Engineer: The target is a PTS EIIB type-3 domain-containing protein from Erysipelotrichales: MLVYICCATGNTSSMFCKQIQKASSREQIYVEEIHELGTHLEDALRENDLVLAYGSAEIIDEKFIRRYHFEYHMQAIWLAPQMRYLKDSMKKKLNCFDIPIYIIDMKTFGKMNGKQALQDILDAMI

The starting design is a 64-residue helical minibinder: MSEEEKERLREIVRRLVEIAKRNEEVAEDIGYVLLILDDGLGAKDREVFEMIEKAIERVLKRLQ

Folding the sequences together gives this model.
Amino acid sequence: MLVYICCATGNTSSMFCKQIQKASSREQIYVEEIHELGTHLEDALRENDLVLAYGSAEIIDEKFIRRYHFEYHMQAIWLAPQMRYLKDSMKKKLNCFDIPIYIIDMKTFGKMNGKQALQDILDAMI
Amino acid sequence: MSEEEKERLREIVRRLVEIAKRNEEVAEDIGYVLLILDDGLGAKDREVFEMIEKAIERVLKRLQ
């Protein structure tokens, strides 16, 4: 399954994703920048239980999703808390897809608590 | 941003995260600092620095 973790530039979301990967004891987790992931998405999904893509929240729109065929794989988008104001506009821009949008908890983000974040991501998919 | 500057950012973030892990009462304030750091790397330098300074002062006040 594919999950997008995003912030303003992608720099802190990349670090956050790496903490989630480190916290996993049972899941094989792959982490990559979303543009780079788009060139080998199928291999990453085949080889891993969870694929975490990171990047900017502002690059996501219908054209971008369709270019890499993310609409068939992306299970959720998780926004950094400062980007919560984008949730409604993002939902409108992506209304042709059925991709839920969540907000990362501020304490979880400030502690880079990968274990809690992984649990939250997995719980939201049930 | 150069690879050296990205590595310096990662070091700053690691240090701030360590403070948040040891001091639960400032974890949200540190989360806000991390988000401002990320936003500032893509945008306006002066305003971002003032926001970071204010956020750090709040962290310091709470650690007293």

Which site are we looking at?

Analyst: It spans the target's stretch from Cys7 to Thr12, helical Met15 and Gln19, loop residue Gln82, and the mostly helical segment from Met106 to Met112. All structures and binding effects here are computed, not measured. The starting binder has no reliably predicted placement.

Engineer: Will Gly31 to Asp, Leu35 to Met, Asp38 to Gly and Leu41 to Gln, all in the binder's second helix, let it engage the target more strongly?

Analyst: No, less strongly, by prediction. Neither design docks convincingly, so contacts cannot single out a swap. The starting design remains the incumbent, our best so far.

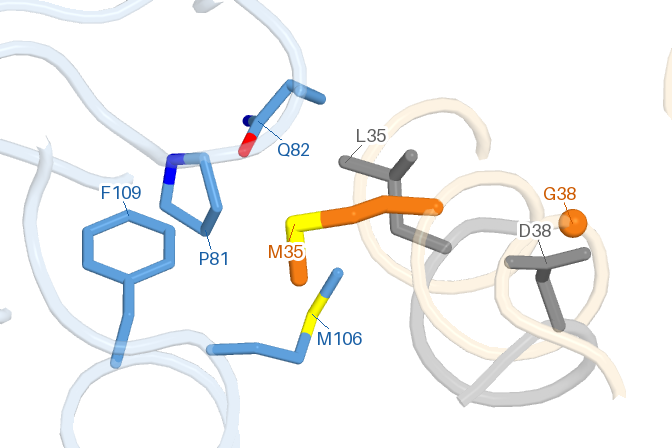
Asp38 to Gly and Leu35 to Met, overlaid near the target's Pro81, Gln82, Met106 and Phe109, with old side chains gray, new ones orange and target residues blue. These views use one predicted model apiece and draw its polar contacts as dashes; the text counts only contacts that most of the models share.

Engineer: Does a variant with only Gly31 to Met hold onto the target as well as before?

Analyst: No, it is predicted to hold on less well. This puts a long, greasy side chain where there was none, but the placement stays too uncertain to show why that hurts.

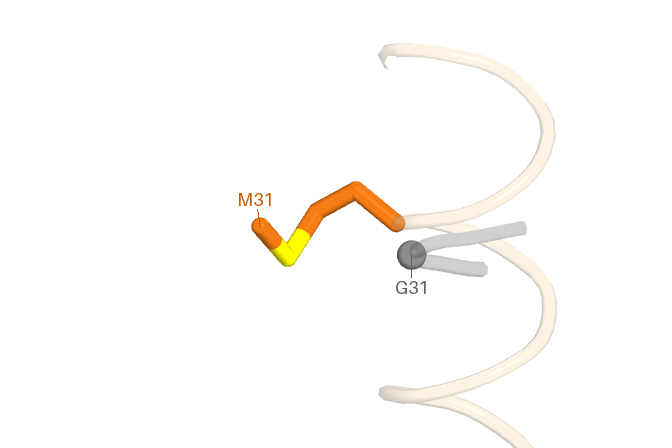
Gly31 to Met in overlay, with no target residue close enough to draw.

Engineer: What happens to binding with Ala20 to Lys in the first helix and Glu28 to Trp in the second?

Analyst: Predicted binding gets weaker. Both swaps add bulk and shift the charge toward positive, though there are no dependable contacts to interpret.

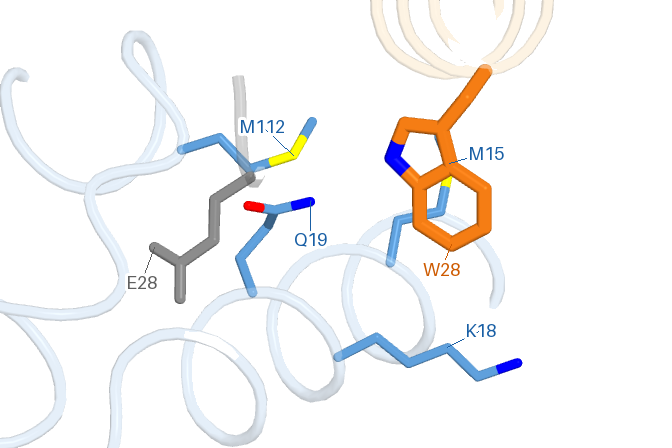
Glu28 to Trp, overlaid near the target's Met15, Lys18, Gln19 and Met112.

Engineer: Will Glu24 to Asp, Gly31 to Ala and Leu35 to Asn, along the second helix, strengthen engagement?

Analyst: No, it is modelled as about equally strong. The binder still finds no definite position, and the starting design stays.

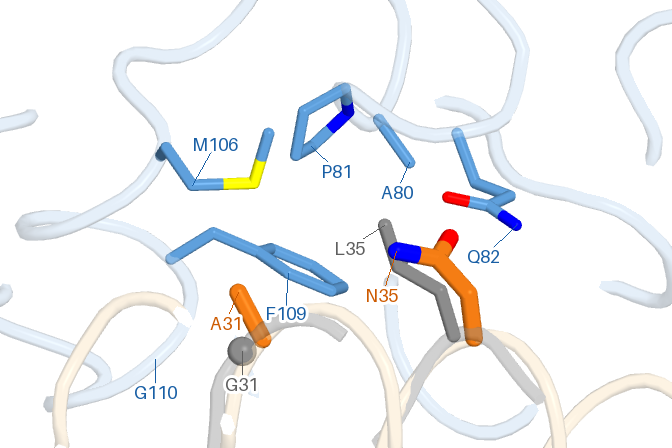
Leu35 to Asn and Gly31 to Ala near the target's Gln82, Met106, Phe109 and Gly110.

Engineer: Does the binder hold on as well with Lys21 to Arg in the first helix and Ile30 to Val in the second?

Analyst: Yes, and even better, the prediction says. A defined interface appears. Arg21 hydrogen-bonds to the target's Gln19 and the backbone of Lys111 and Met112, while lying against Lys111. Val30 rests on the target's Gly110. Arginine's branched tip can bridge several acceptors, and a smaller valine may allow a closer approach, but their shares cannot be separated. This variant becomes the incumbent.

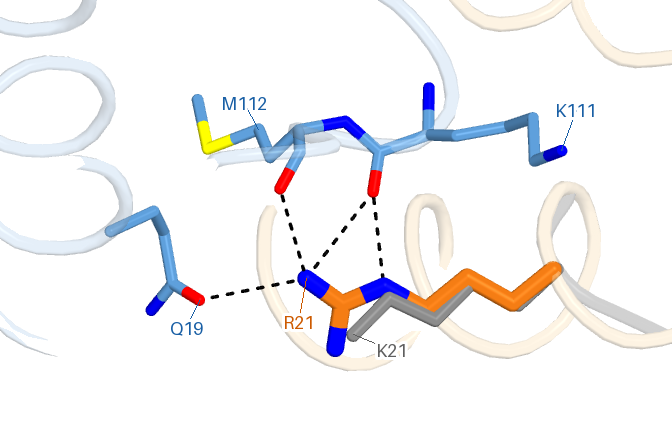
Lys21 to Arg with the target's Gln19, Lys111 and Met112.

Engineer: What happens if we go with Ala27 to Gln in the second helix?

Analyst: Predicted binding gets much weaker. Ala27 nestles against the target's Lys107 and Lys111, and with glutamine the binder loses its defined placement. There is probably room for little more than a methyl group, so alanine stays.

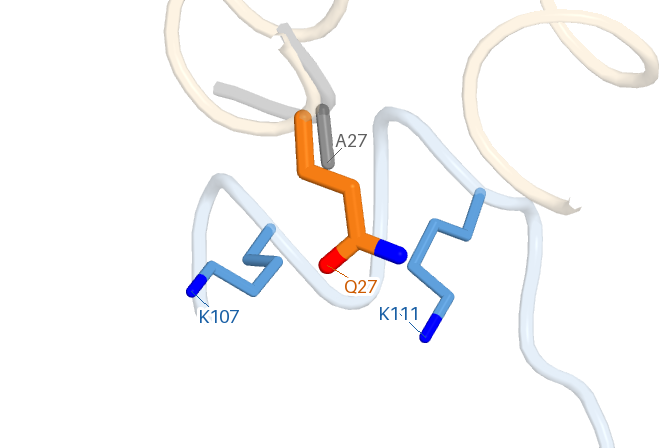
Ala27 to Gln, overlaid beside the target's Lys107 and Lys111.

Engineer: Will Glu24 to Asp with Leu35 to Gly let the binder engage more strongly?

Analyst: Yes, far more strongly in the model. Asp24 keeps glutamate's salt bridges to the target's Lys107 and Lys111, and now also fits snugly against both. Leu35 leans on the target's Pro81, Gln82, Met106 and Phe109, whereas Gly35 only grazes Gln82 and Phe109. A shorter acid and less bulk may let the helix settle closer. Asp24 brought no gain in its earlier combination, so context seems to matter. Both swaps carry forward.

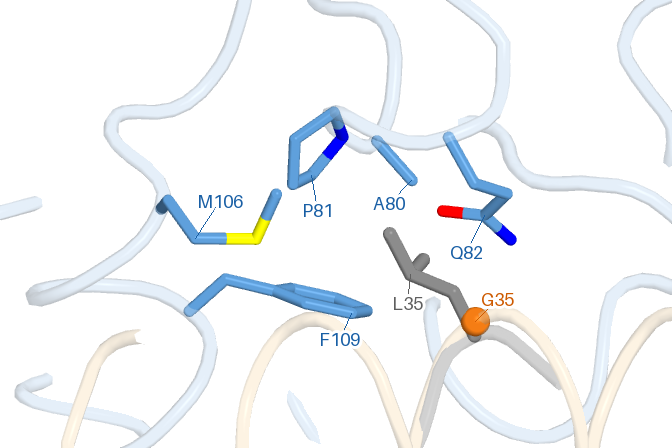
Leu35 to Gly near the target's Pro81, Gln82, Met106 and Phe109.

Engineer: Does the variant with Val17 to Ala and Ala20 to Met, both in the first helix, hold on as well?

Analyst: No, the computed hold is far poorer. In the incumbent, Val17 touches the target's Lys111 and Met112, and Ala20 touches Lys111. The variant has no trustworthy placement. Shrinking one may leave a gap and enlarging the other may crowd the fit, and either could be responsible.

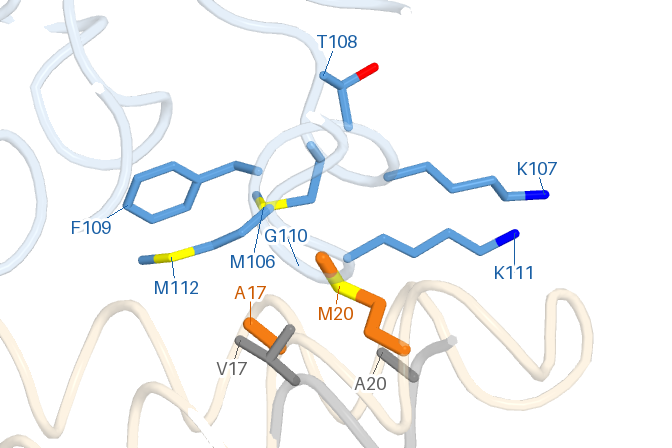
Ala20 to Met and Val17 to Ala, overlaid by the target's Met106 to Met112 segment.

Engineer: What happens to binding with Leu41 to Met, far along the second helix?

Analyst: It is predicted to improve. Leu41 has no consistent partner, while Met41 reaches the target's Asn11, plausibly because it is longer and more flexible. The binder's Arg10 also gains a hydrogen bond to Asn11. Met41 joins the incumbent.

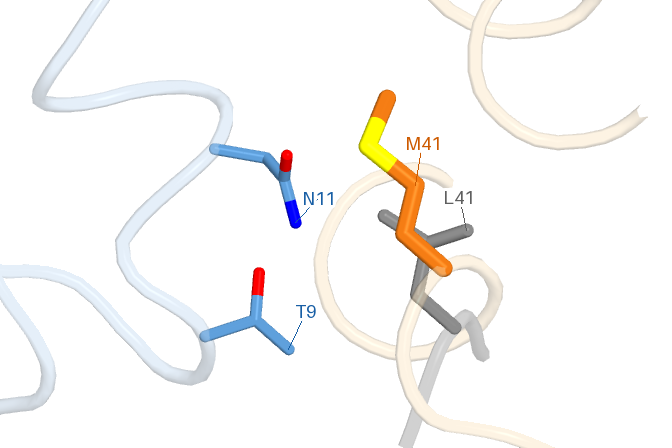
Leu41 to Met near the target's Thr9 and Asn11.

Engineer: Will Asp39 to Asn, on the same helix, strengthen engagement?

Analyst: No, expect about the same strength. Either residue merely brushes the target's Ala8, so the charge seems unimportant at this edge. Asp39 stays.

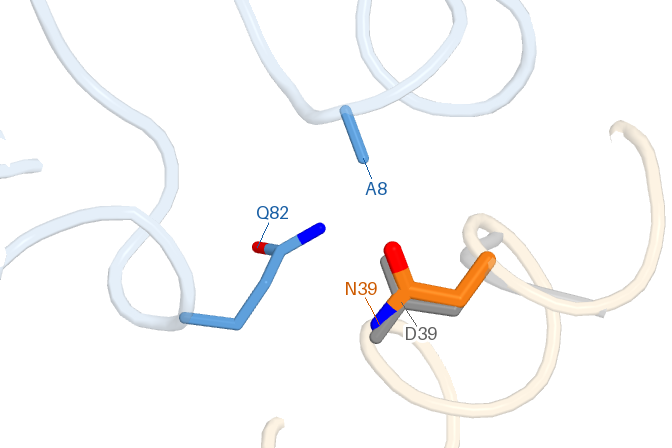
Asp39 to Asn near the target's Ala8 and Gln82.

Engineer: Does the binder hold on as well with Glu28 to Met and Leu34 to Ala in the second helix?

Analyst: No, it is predicted to hold on much less well. Met28 meets the target's Met106 and Lys107 just as glutamate does, though without the charge. Leu34 covers the target's Phe109, Gly110 and Met112, but Ala34 only skims Thr12 and Phe109. The binder's Asp38 also stops pressing against the target's Thr9. Hollowing out a hydrophobic contact is a likely cause, although neither swap is isolated.

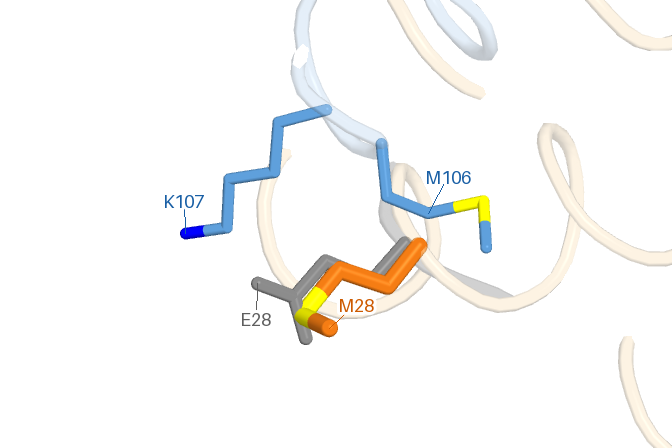
Glu28 to Met beside the target's Met106 and Lys107.

Engineer: What happens with Arg15 to Glu in the first helix?

Analyst: Nothing really; predicted binding is roughly unchanged. Neither side chain has a lasting contact with the target, which probably explains why reversing the charge is tolerated. The incumbent stands.

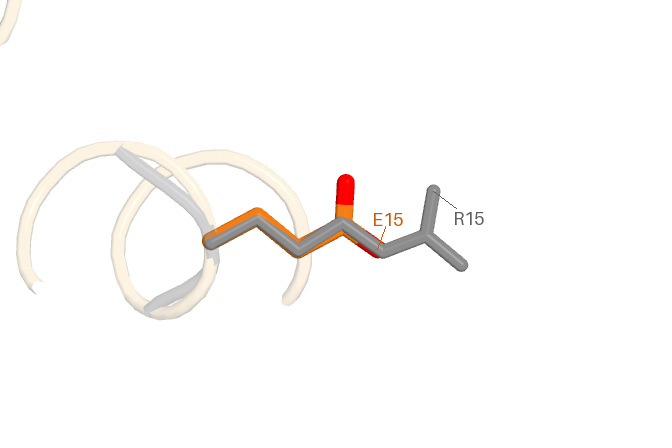
Arg15 to Glu, with no target residue close enough to draw.

Engineer: Will Glu5 to Asp and Ile12 to Leu in the first helix, plus Tyr32 to Lys in the second, give stronger engagement?

Analyst: Yes, stronger by prediction. Positions 5 and 12 stay clear of the interface. Tyr32 hardly reaches the target's Met106, whereas Lys32 lies against it, perhaps because a flexible carbon chain adapts better than a rigid ring. The other swaps could help indirectly, and all three carry forward.

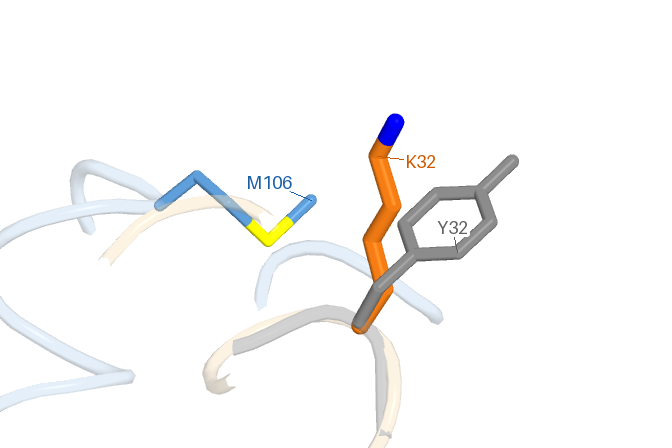
Tyr32 to Lys beside the target's Met106.

Engineer: Does a variant with Ala20 to Gly, Asp24 to Pro, Glu28 to Gln and Asp38 to Trp hold on as well?

Analyst: No, far less well in the model, and its placement becomes uncertain. The incumbent's Asp38 tucks against the target's Cys7, Thr9 and Thr12, hydrogen-bonding to both threonines and the backbone of Ala8, Thr9, Asn11 and Thr12. Such a cradle suits a small anion, and tryptophan is unlikely to fit. But Pro24 also forfeits the salt bridges, Gly20 removes the methyl facing the target's Lys111, and Gln28 removes a charge beside its Lys107. The blame cannot be divided.

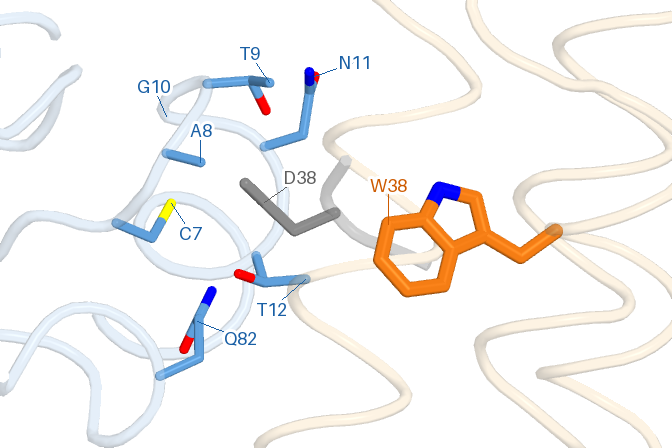
Asp38 to Trp, overlaid by the target's Cys7 to Thr12 stretch and Gln82.

Engineer: What happens to binding with Arg10 to Phe in the first helix?

Analyst: Predicted binding gets weaker. Arg10 hydrogen-bonds to the target's Asn11 and lies along its Met15. Phenylalanine touches both but cannot make that bond, and the binder's Asp24 loses its close fit against the target's Lys107. The polar tip appears to matter, so arginine stays.

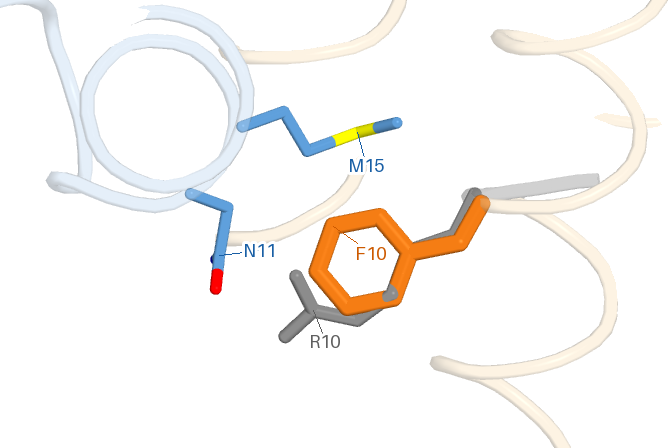
Arg10 to Phe with the target's Asn11 and Met15.

Engineer: Will Leu34 to Ile let the binder engage more strongly?

Analyst: No, less strongly, as modelled. Isoleucine keeps the target's Phe109 and Gly110 and picks up Thr12, but loses Met112. Branching nearer the backbone may make it a poorer fit in this incumbent, which keeps leucine.

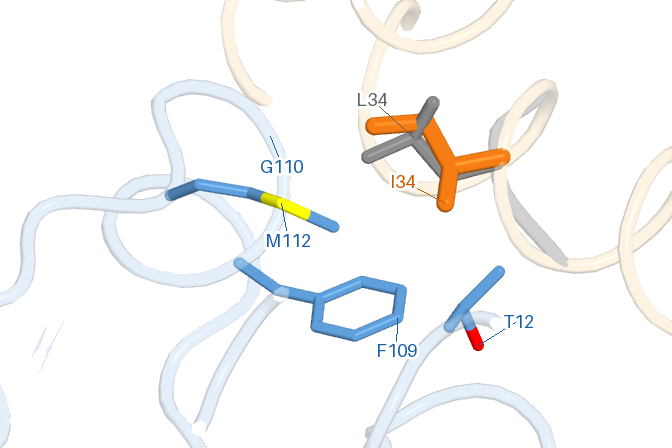
Leu34 to Ile among the target's Thr12, Phe109, Gly110 and Met112.

Engineer: Does the binder hold on as well with Arg10 to Phe, Gly35 to Arg and Met41 to Arg?

Analyst: No, the predicted hold is much worse, with no settled placement. Phe10 is already unfavorable alone. Arg35 may also crowd the target's Gln82 and Phe109, and Arg41 puts a charge where methionine meets its Asn11. Either could deepen the loss.

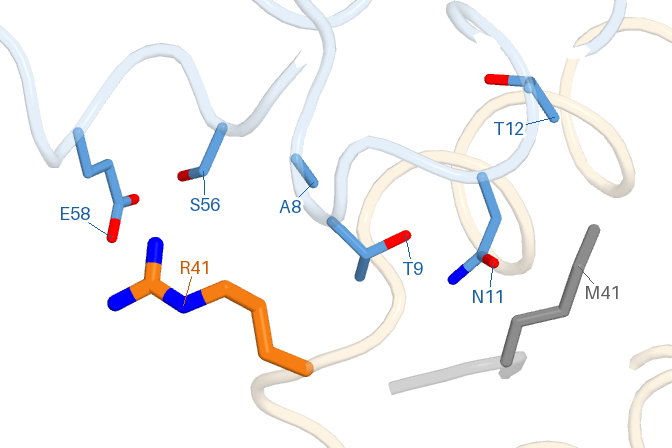
Met41 to Arg, overlaid near the target's Thr9, Asn11, Thr12 and Glu58.

Engineer: What happens with Gly31 to Ala, Val33 to Leu and Leu34 to Ile in the second helix, plus Ile56 to Val in the third?

Analyst: Predicted binding improves. Gly31 only grazes the target's Met106, Phe109 and Gly110, while Ala31 sits firmly against Met106 and Phe109. Alanine also favors a helix more than glycine does. Ile34 now reaches the target's Met112 as well as Thr12, Phe109 and Gly110. Leu33 and Val56 stay off the interface. Since Ile34 alone is unfavorable, its companions seem to accommodate or outweigh it. All four carry forward.

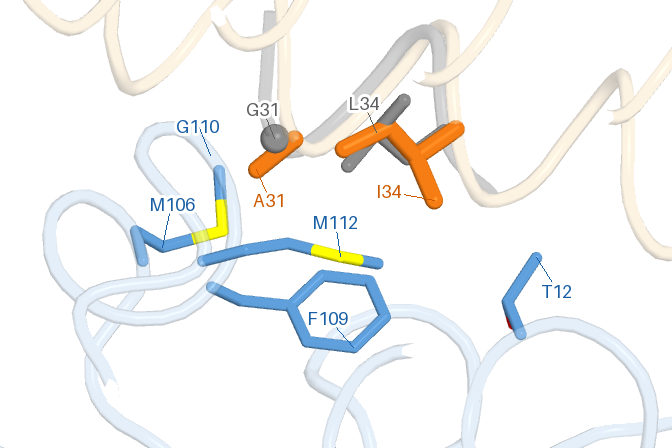
Leu34 to Ile and Gly31 to Ala with the target's Thr12, Met106, Phe109, Gly110 and Met112.

Engineer: Which design comes out best overall?

Analyst: That variant, which has a confidently modelled interface and is predicted to bind far better than the start: MSEEDKERLRELVRRLVEIARRNDEVAEDVAKLIGILDDGMGAKDREVFEMIEKAVERVLKRLQ

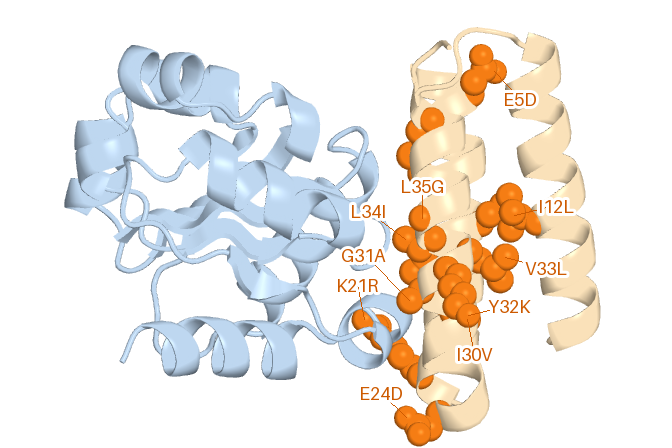
The whole final complex, with the target pale blue, the binder pale orange and side chains that differ from the start as orange spheres.

Engineer: So what does this target want from a binder?

Analyst: The predictions favor polar anchors around a close-fitting center. The binder's Asp38 sits in the target's Cys7 to Thr12 cradle, Asp24 pairs with its Lys107 and Lys111, and Arg21 bonds to its Gln19 and the backbone of Lys111 and Met112. By the target's Asn11, they favor arginine at binder position 10 and methionine at 41.

In the center, they favor a sizeable aliphatic residue at 34 over the target's Phe109, Gly110 and Met112, with leucine or isoleucine depending on context. Around it go compact side chains: valine at 17 and 30, alanine at 20, 27 and 31, and glycine at 35, whose backbone hydrogen-bonds to the target's Gln82 in the final model. Glu28 and Lys32 lay their longer chains against the target's Met106.

The predictions argue against enlarging position 27 or giving up the hydrogen bond at 10. Less firmly, because those swaps come in groups, they argue against bulk at 20, 35 or 38, shrinking 17 or 34, and losing the acids at 24 and 38.